# Mutating a minibinder against an Aphanomyces astaci protein

The starting design was a 63-residue minibinder that laid two helices and their connecting loop against the Oligopeptidase A N-terminal domain-containing protein of Aphanomyces astaci. All structures and outcomes described here were computed predictions, not experimental measurements.

Target sequence: MVESSSDRYLPTGFGAWDCGLPPYQSFRAEDFGPAIRAAIDDMVLELNSMEDDLANPDMDLTWSNVMDRIEFIDDPLGRLWNVLFFLCGVVDTPILRTTMADLQAEVLTVQSRRNQSAEICRAMEALRASAEWPHYSVEQQVLFL

Starting binder: MSRRSRRRLRRALRYILDHVEAVIAFEKNDDGDGVDIDWEKVVEYLRYMFLRIVRKFFIRDPS

Modelled complex:
Amino acid sequence: MVESSSDRYLPTGFGAWDCGLPPYQSFRAEDFGPAIRAAIDDMVLELNSMEDDLANPDMDLTWSNVMDRIEFIDDPLGRLWNVLFFLCGVVDTPILRTTMADLQAEVLTVQSRRNQSAEICRAMEALRASAEWPHYSVEQQVLFL
Amino acid sequence: MSRRSRRRLRRALRYILDHVEAVIAFEKNDDGDGVDIDWEKVVEYLRYMFLRIVRKFFIRDPS
């Protein structure tokens, strides 16, 4: 039996999984702003790259280079943002609340761009025609992806 | 449960651990600064996240 997601988009460096985030035991409140801004910038670059790749009609679409790649792109920002949101709800710290207020529009903008990308949507529809539909949903970037 | 579903479950559990590690680190790094953590809210948020995992991975819709 073939494992379809074992290679290119598994965690590396600033990848989605565990390798790209600093250890939380040394992470301070003032670190969230720069880390989230860097994650936004990285997500923009990854979206540009993915959309350019998908514009090539000769690209063979696979679960790995579409669905696993989307998960890879979503995860670094999504995990940091969700932790910031959580901390703002459980501690009273002006720096975290200011960070959330300052960055919320930019986070929503890049996440909306990802959700509304015509290239990505087309690729998912093409993959759907060639494979079983998984439980992939438009809400996936919000949860624990 | 499929291999892909098991991978997704593991990642969801790791995600919860990220929240736990973050709040514990925040407490340790801010000792003596007067930061007051609402531990009841911490527990309720973690419980909510666990319940979502249970519903997603272990409760089948009869459809």

Along the binder's first helix, R4 and D18 formed salt bridges with target D68 and R79, respectively, and Y15 lay against target R79 and N82. Binder H19, V23 and F26 met a largely hydrophobic surface that included target F86, V91 and L96. The loop touched target V90 and V91, and the second helix rested V42 and Y45 on target F86.

Each mutant was compared with the parent sequence, meaning the best design up to that point. All mutations were in the binder.

## The first helix and the loop

R11V+D38L was predicted to diminish binding. Valine at position 11, like the arginine before it, only grazed the target, while L38 kept the backbone hydrogen bond and packing with target V90. Nearby, binder I37 and K41 lost contacts with target V91 and G89, respectively, but neither mutation could be singled out as the cause.

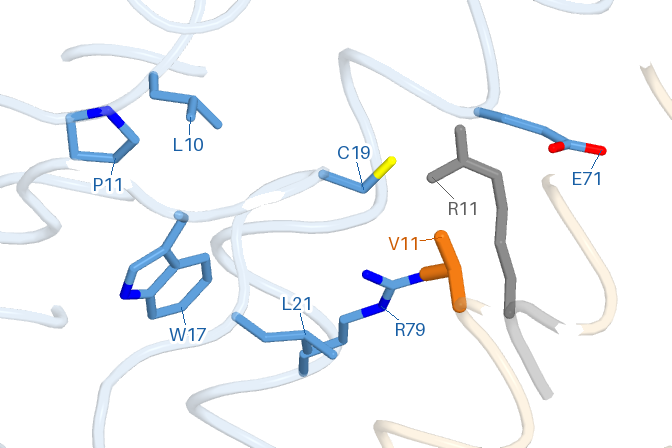
R11V, with the old side chain in gray, the new one in orange, and target residues including P11, W17, E71 and R79 in blue. Throughout, dashed lines are the polar contacts of just the one model drawn; the discussion ignores those that don't recur across predictions.

With R11P+N29D, the modelled interface deteriorated. The proline settled against target P11 and W17, but D29 gave up the asparagine's hydrogen bond to the backbone of target Q25, and the loop lost packing against target V91. Proline tends to disrupt helices and aspartate lacks asparagine's hydrogen-bond donor, so either could have contributed.

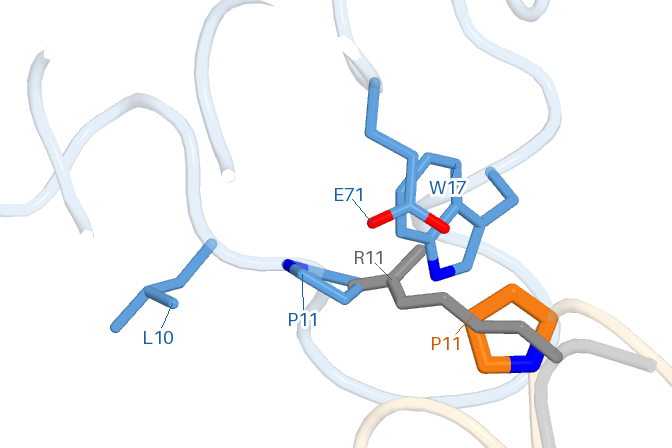
R11P beside target L10, P11, W17 and E71.

D36G lowered predicted binding. Neither residue made much contact with the target, yet binder V35, D38 and K41 all lost interactions with the target stretch from G89 to V91. Glycine may have made the loop too flexible to hold these neighbors in place.

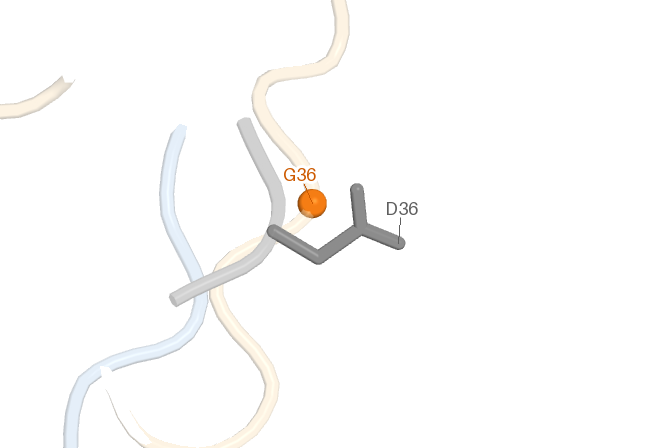
D36G, with no target residue near enough to be drawn.

R3A+D18L left predicted binding about the same. Position 3 had little contact to lose. L18 traded the salt bridge with target R79 and contact with target Y24 for packing against target A16 and V83, so hydrophobic contact may have offset the lost charge pair.

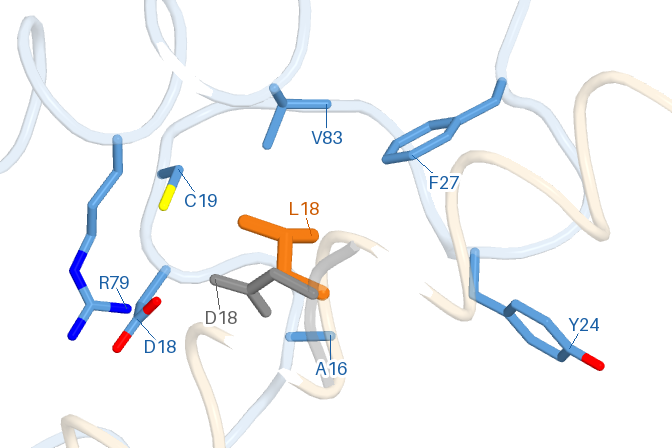
Binder mutation D18L among target A16, Y24, F27, R79 and V83.

The modelled interface deteriorated with R8F+R11F. Neither phenylalanine found a stable partner, and the binder shifted on the target. Binder R4 lost its salt bridge to target D68, and binder Y15 lost its interactions with target R79 and N82.

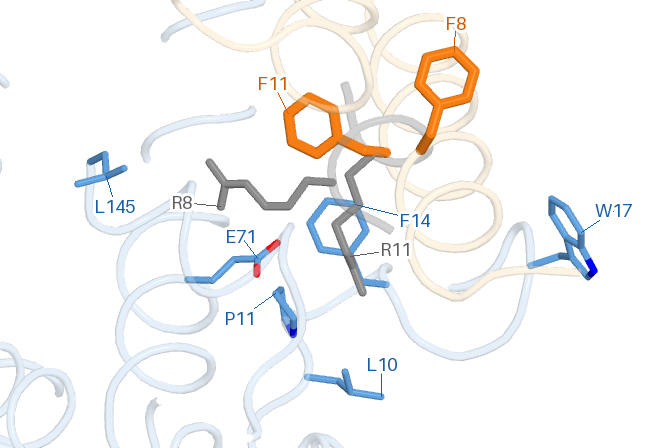
R8F+R11F with target residues including P11, F14, W17 and E71.

I37K was predicted to diminish binding sharply. The isoleucine had rested against target V91, a nonpolar partner that would probably suit a charged lysine poorly. The mutant could not be placed reliably on the target, so its contacts could not confirm this explanation.

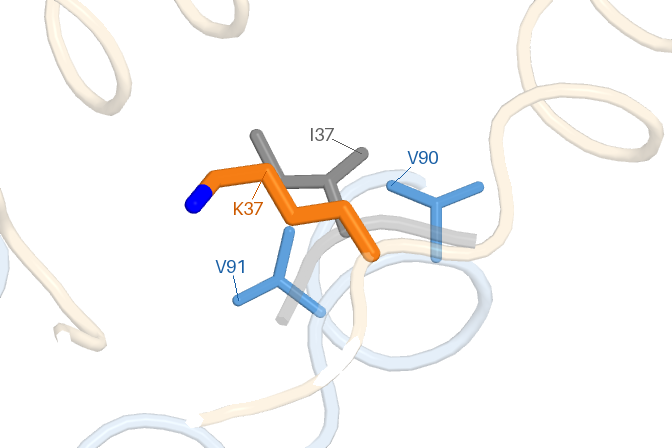
I37K near target V90 and V91.

## The middle of the interface

Y15R was predicted to boost binding. The tyrosine had lain against target R79 and hydrogen-bonded to target N82. Arginine still packed against R79 and formed a salt bridge with target D75, which apparently outweighed the cost of bringing two positive charges together. Y15R entered the parent sequence as its first change.

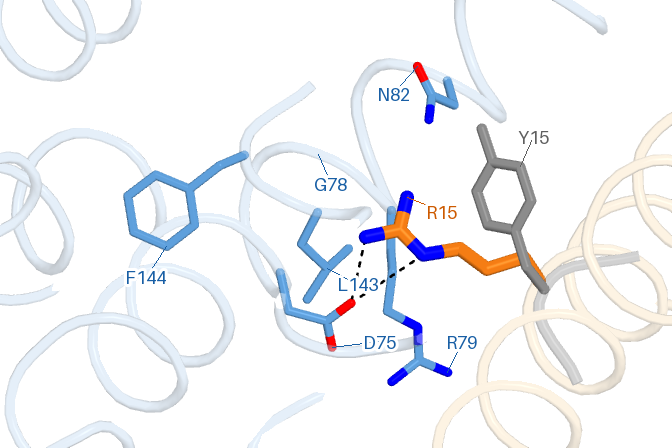
Y15R with target residues including D75, G78, R79 and N82.

The modelled interface improved with H19M+A25G, and both mutations were carried forward. Where histidine had touched target N82, V83 and F86, methionine packed against F86 alone, and G25 gave up the alanine's contact with target Y24. Binder R14, R15 and A22 gained packing against target R79, G78 and L87, respectively, although contacts with target T93 and V91 were lost elsewhere. A flexible hydrophobic side chain and a smaller residue along the helix may have let it settle better, but their effects were not separated.

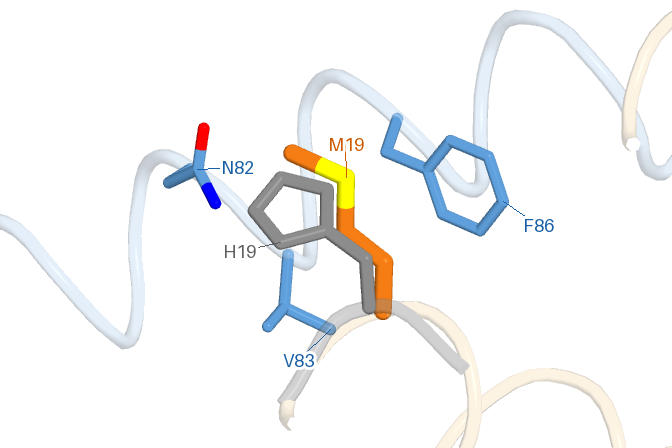
H19M facing target N82, V83 and F86.

V42L made the modelled interface deteriorate severely. Leucine touched target F86 and V90 just as valine had, and binder K41 even gained contact with target G89. In the first helix, however, R15 and F26 lost packing against target G78 and R28, respectively. These changes did not fully explain so large a drop, though the bigger side chain may have crowded a tight space.

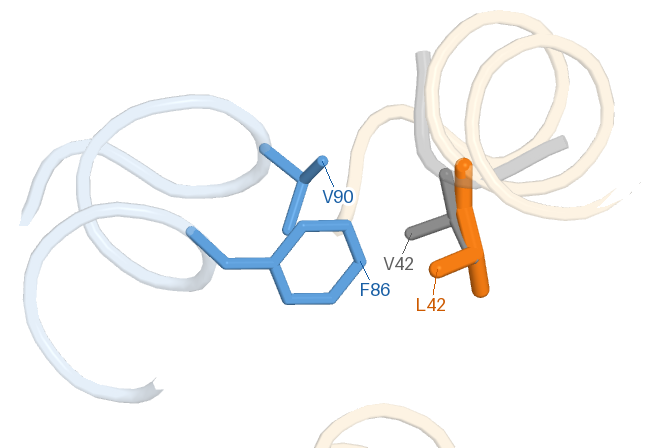
V42L against target F86 and V90.

## The helix ends and the second helix's face

R4Y+V42A raised predicted binding and became the parent sequence. Tyrosine gave up the salt bridge to target D68 but kept contact with target W63, added packing against target E139, Q140 and L143, and hydrogen-bonded to target E71. A42 still touched target F86 and V90, while binder L46 reached target F86 and binder K41 engaged target G89. A preference for a small residue at position 42 would fit the leucine result, but either mutation could have supplied the gain.

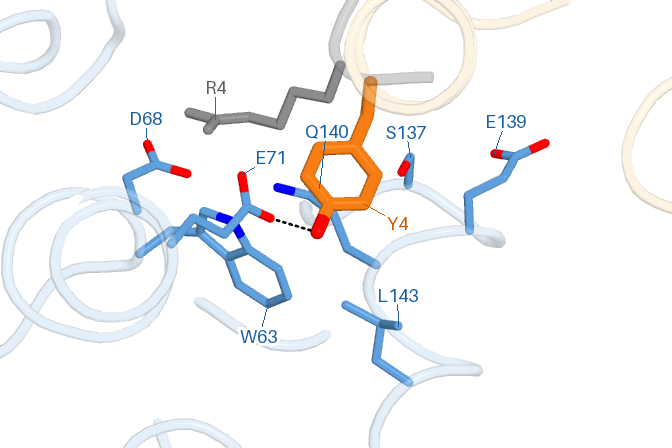
R4Y among target W63, D68, E71, E139, Q140 and L143.

F57Y made no appreciable difference to predicted binding. The phenylalanine had no lasting contact with the target, and tyrosine only brushed target E139, suggesting a peripheral position.

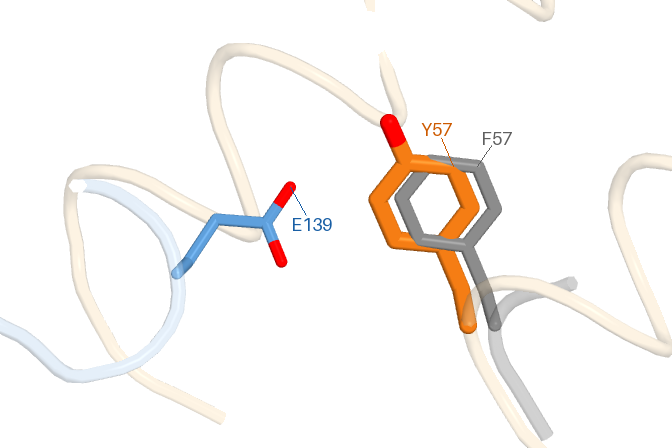
F57Y near target E139.

With Y4L+M49R, the modelled interface held steady. Leucine retained packing against target W63, E139 and Q140 but lost target L143 and the hydrogen bond to target E71. R49 formed a hydrogen bond to target N82 where methionine had no regular partner, which may have compensated.

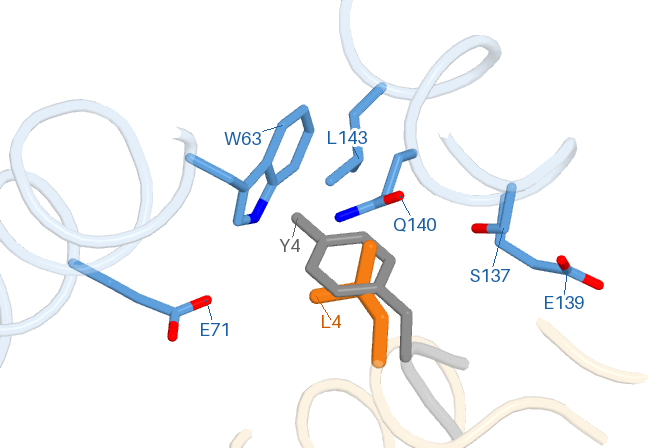
Y4L with target residues including W63, E71, E139 and Q140.

Y4L+D38N also left predicted binding essentially unchanged. Here leucine kept only target E139 and Q140 as partners, while N38 preserved the backbone hydrogen bond to target V90. Together, the two Y4L mutants suggested that the tyrosine's hydrogen bond was dispensable.

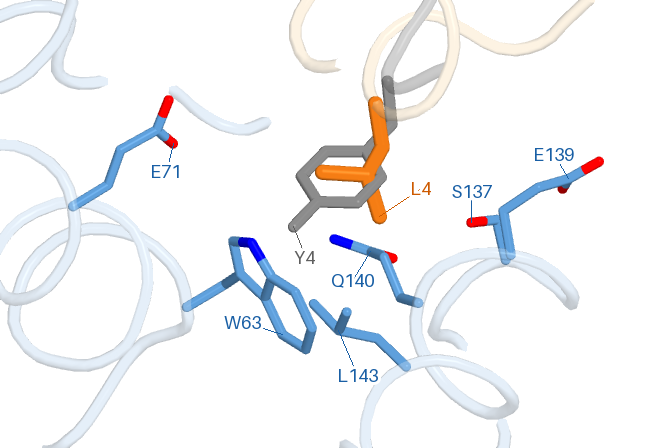
Y4L beside target W63, E139, Q140 and L143.

## The loop and its flanking helices

Predicted binding stayed level with D36R+D38N. Position 36 still only skimmed target V90 and V91 despite the charge reversal. Position 38 bonded to target V90 through its backbone, which probably explained why its charge mattered little.

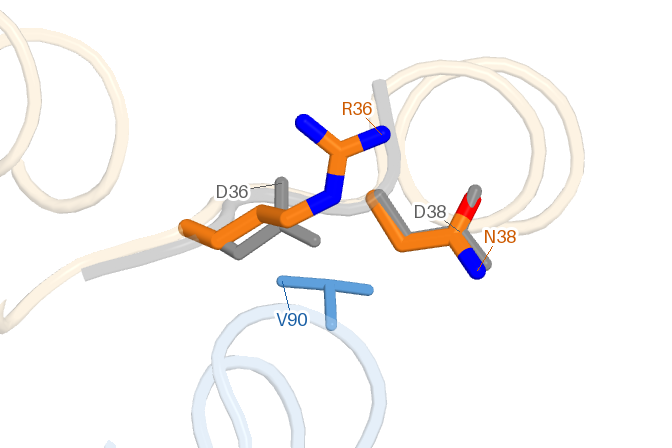
D36R+D38N near target V90.

R11F+N29Y was predicted to diminish binding. In this parent sequence, R11 formed a salt bridge with target D75, which phenylalanine lost while packing against target P11 and E71. Y29 exchanged the hydrogen bond to the backbone of target Q25 for contact with target R28. The lost charge pair was a plausible cause, though the mutations were not tested separately.

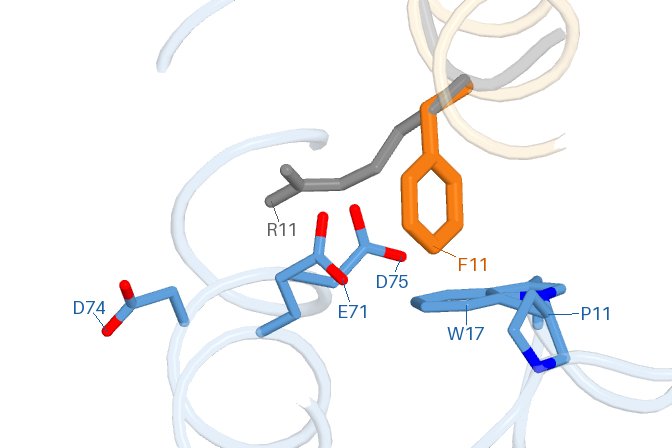
R11F among target P11, W17, E71, D74 and D75.

N29H neither improved nor worsened the modelled interface noticeably. Histidine, which can donate a hydrogen bond as asparagine does, kept the bond to the backbone of target Q25. Its added packing against target R28 brought no evident benefit.

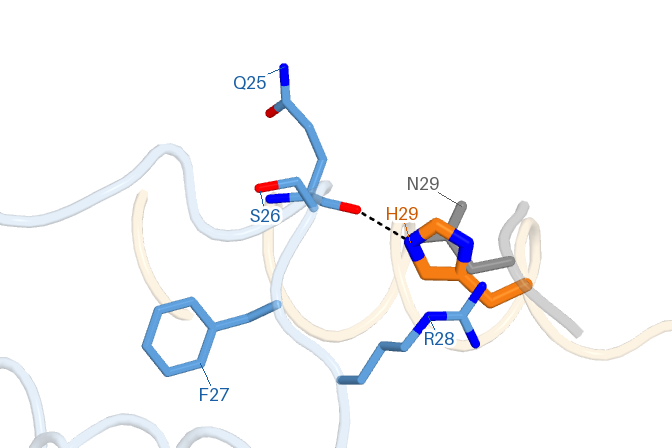
N29H alongside target Q25, S26, F27 and R28.

D36T+K41F had little effect on predicted binding. F41 lost the lysine's hydrogen bond to the backbone of target G89 but still lay against target G89 and V90, and T36 remained at the fringe. Tolerance of both threonine and arginine at position 36 supported the idea that glycine's flexibility had caused the earlier loss.

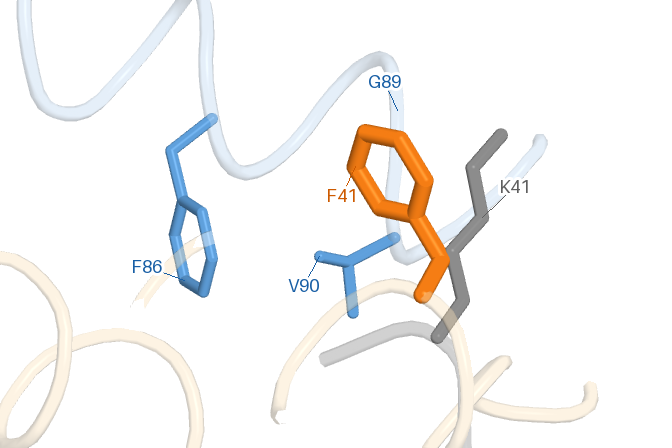
K41F beside target F86, G89 and V90.

The modelled interface fared about the same with N29F+D31Y. F29 replaced the hydrogen bond to target Q25 with packing against target S26 and R28, and Y31 reached from a previously unengaged position to bond with the backbone of target A29. Binder F26 meanwhile lost contact with target R28 and F32, perhaps cancelling these gains.

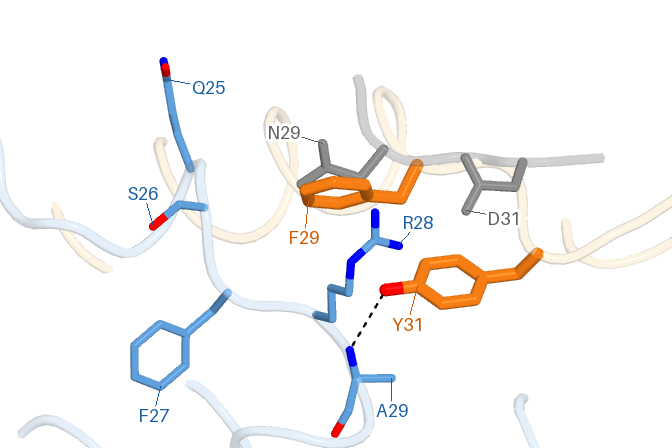
N29F+D31Y along the target stretch from Q25 to A29.

Y45I was predicted to leave binding much as it was. Isoleucine packed against target F86 as tyrosine had, suggesting that this contact did not require an aromatic ring.

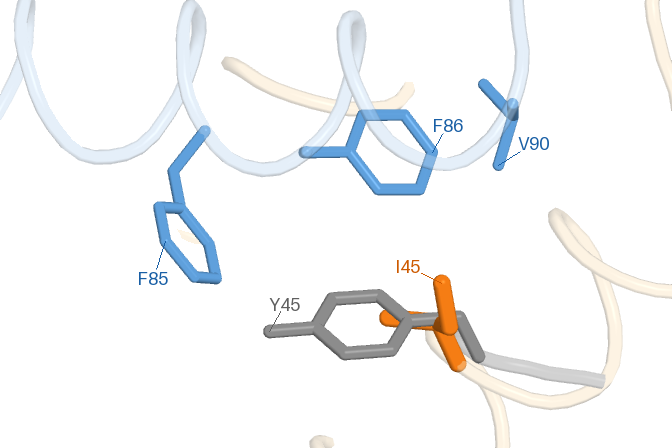
Y45I near target F85, F86 and V90.

## The interface as a whole

The best design carried R4Y+Y15R+H19M+A25G+V42A. It was predicted to bind far better than the starting design, and its interface was modelled with confidence.

Final binder: MSRYSRRRLRRALRRILDMVEAVIGFEKNDDGDGVDIDWEKAVEYLRYMFLRIVRKFFIRDPS

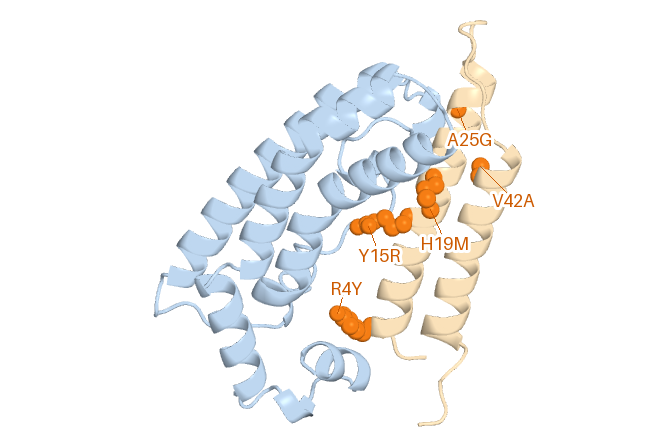
The final complex, with the target in pale blue, the binder in pale orange, and side chains that differ from the start as orange spheres.

The predictions favored a binder that presented arginines to the acidic strip of target D68, E71 and D75. Binder R7, R8, R11 and R15 all formed salt bridges there. Y15R gave the only gain traceable to a single mutation, and every mutant that replaced R11 fared worse, although each carried a second change. At binder position 4, tyrosine or leucine suited the surface around target W63, E139 and Q140.

Against the hydrophobic patch of target F86, L87, V90 and V91, the favored design placed M19, A22, V23, F26, A42, Y45 and L46. Position 42 appeared to need a small side chain such as alanine or valine, and position 37 probably a nonpolar one, while position 38 held target V90 through its backbone. Binder positions 29, 41, 45 and 57 accepted some variation without a clear gain. The predictions argued against leucine at position 42, lysine at 37, glycine at 36 and nonpolar replacements for binder R11.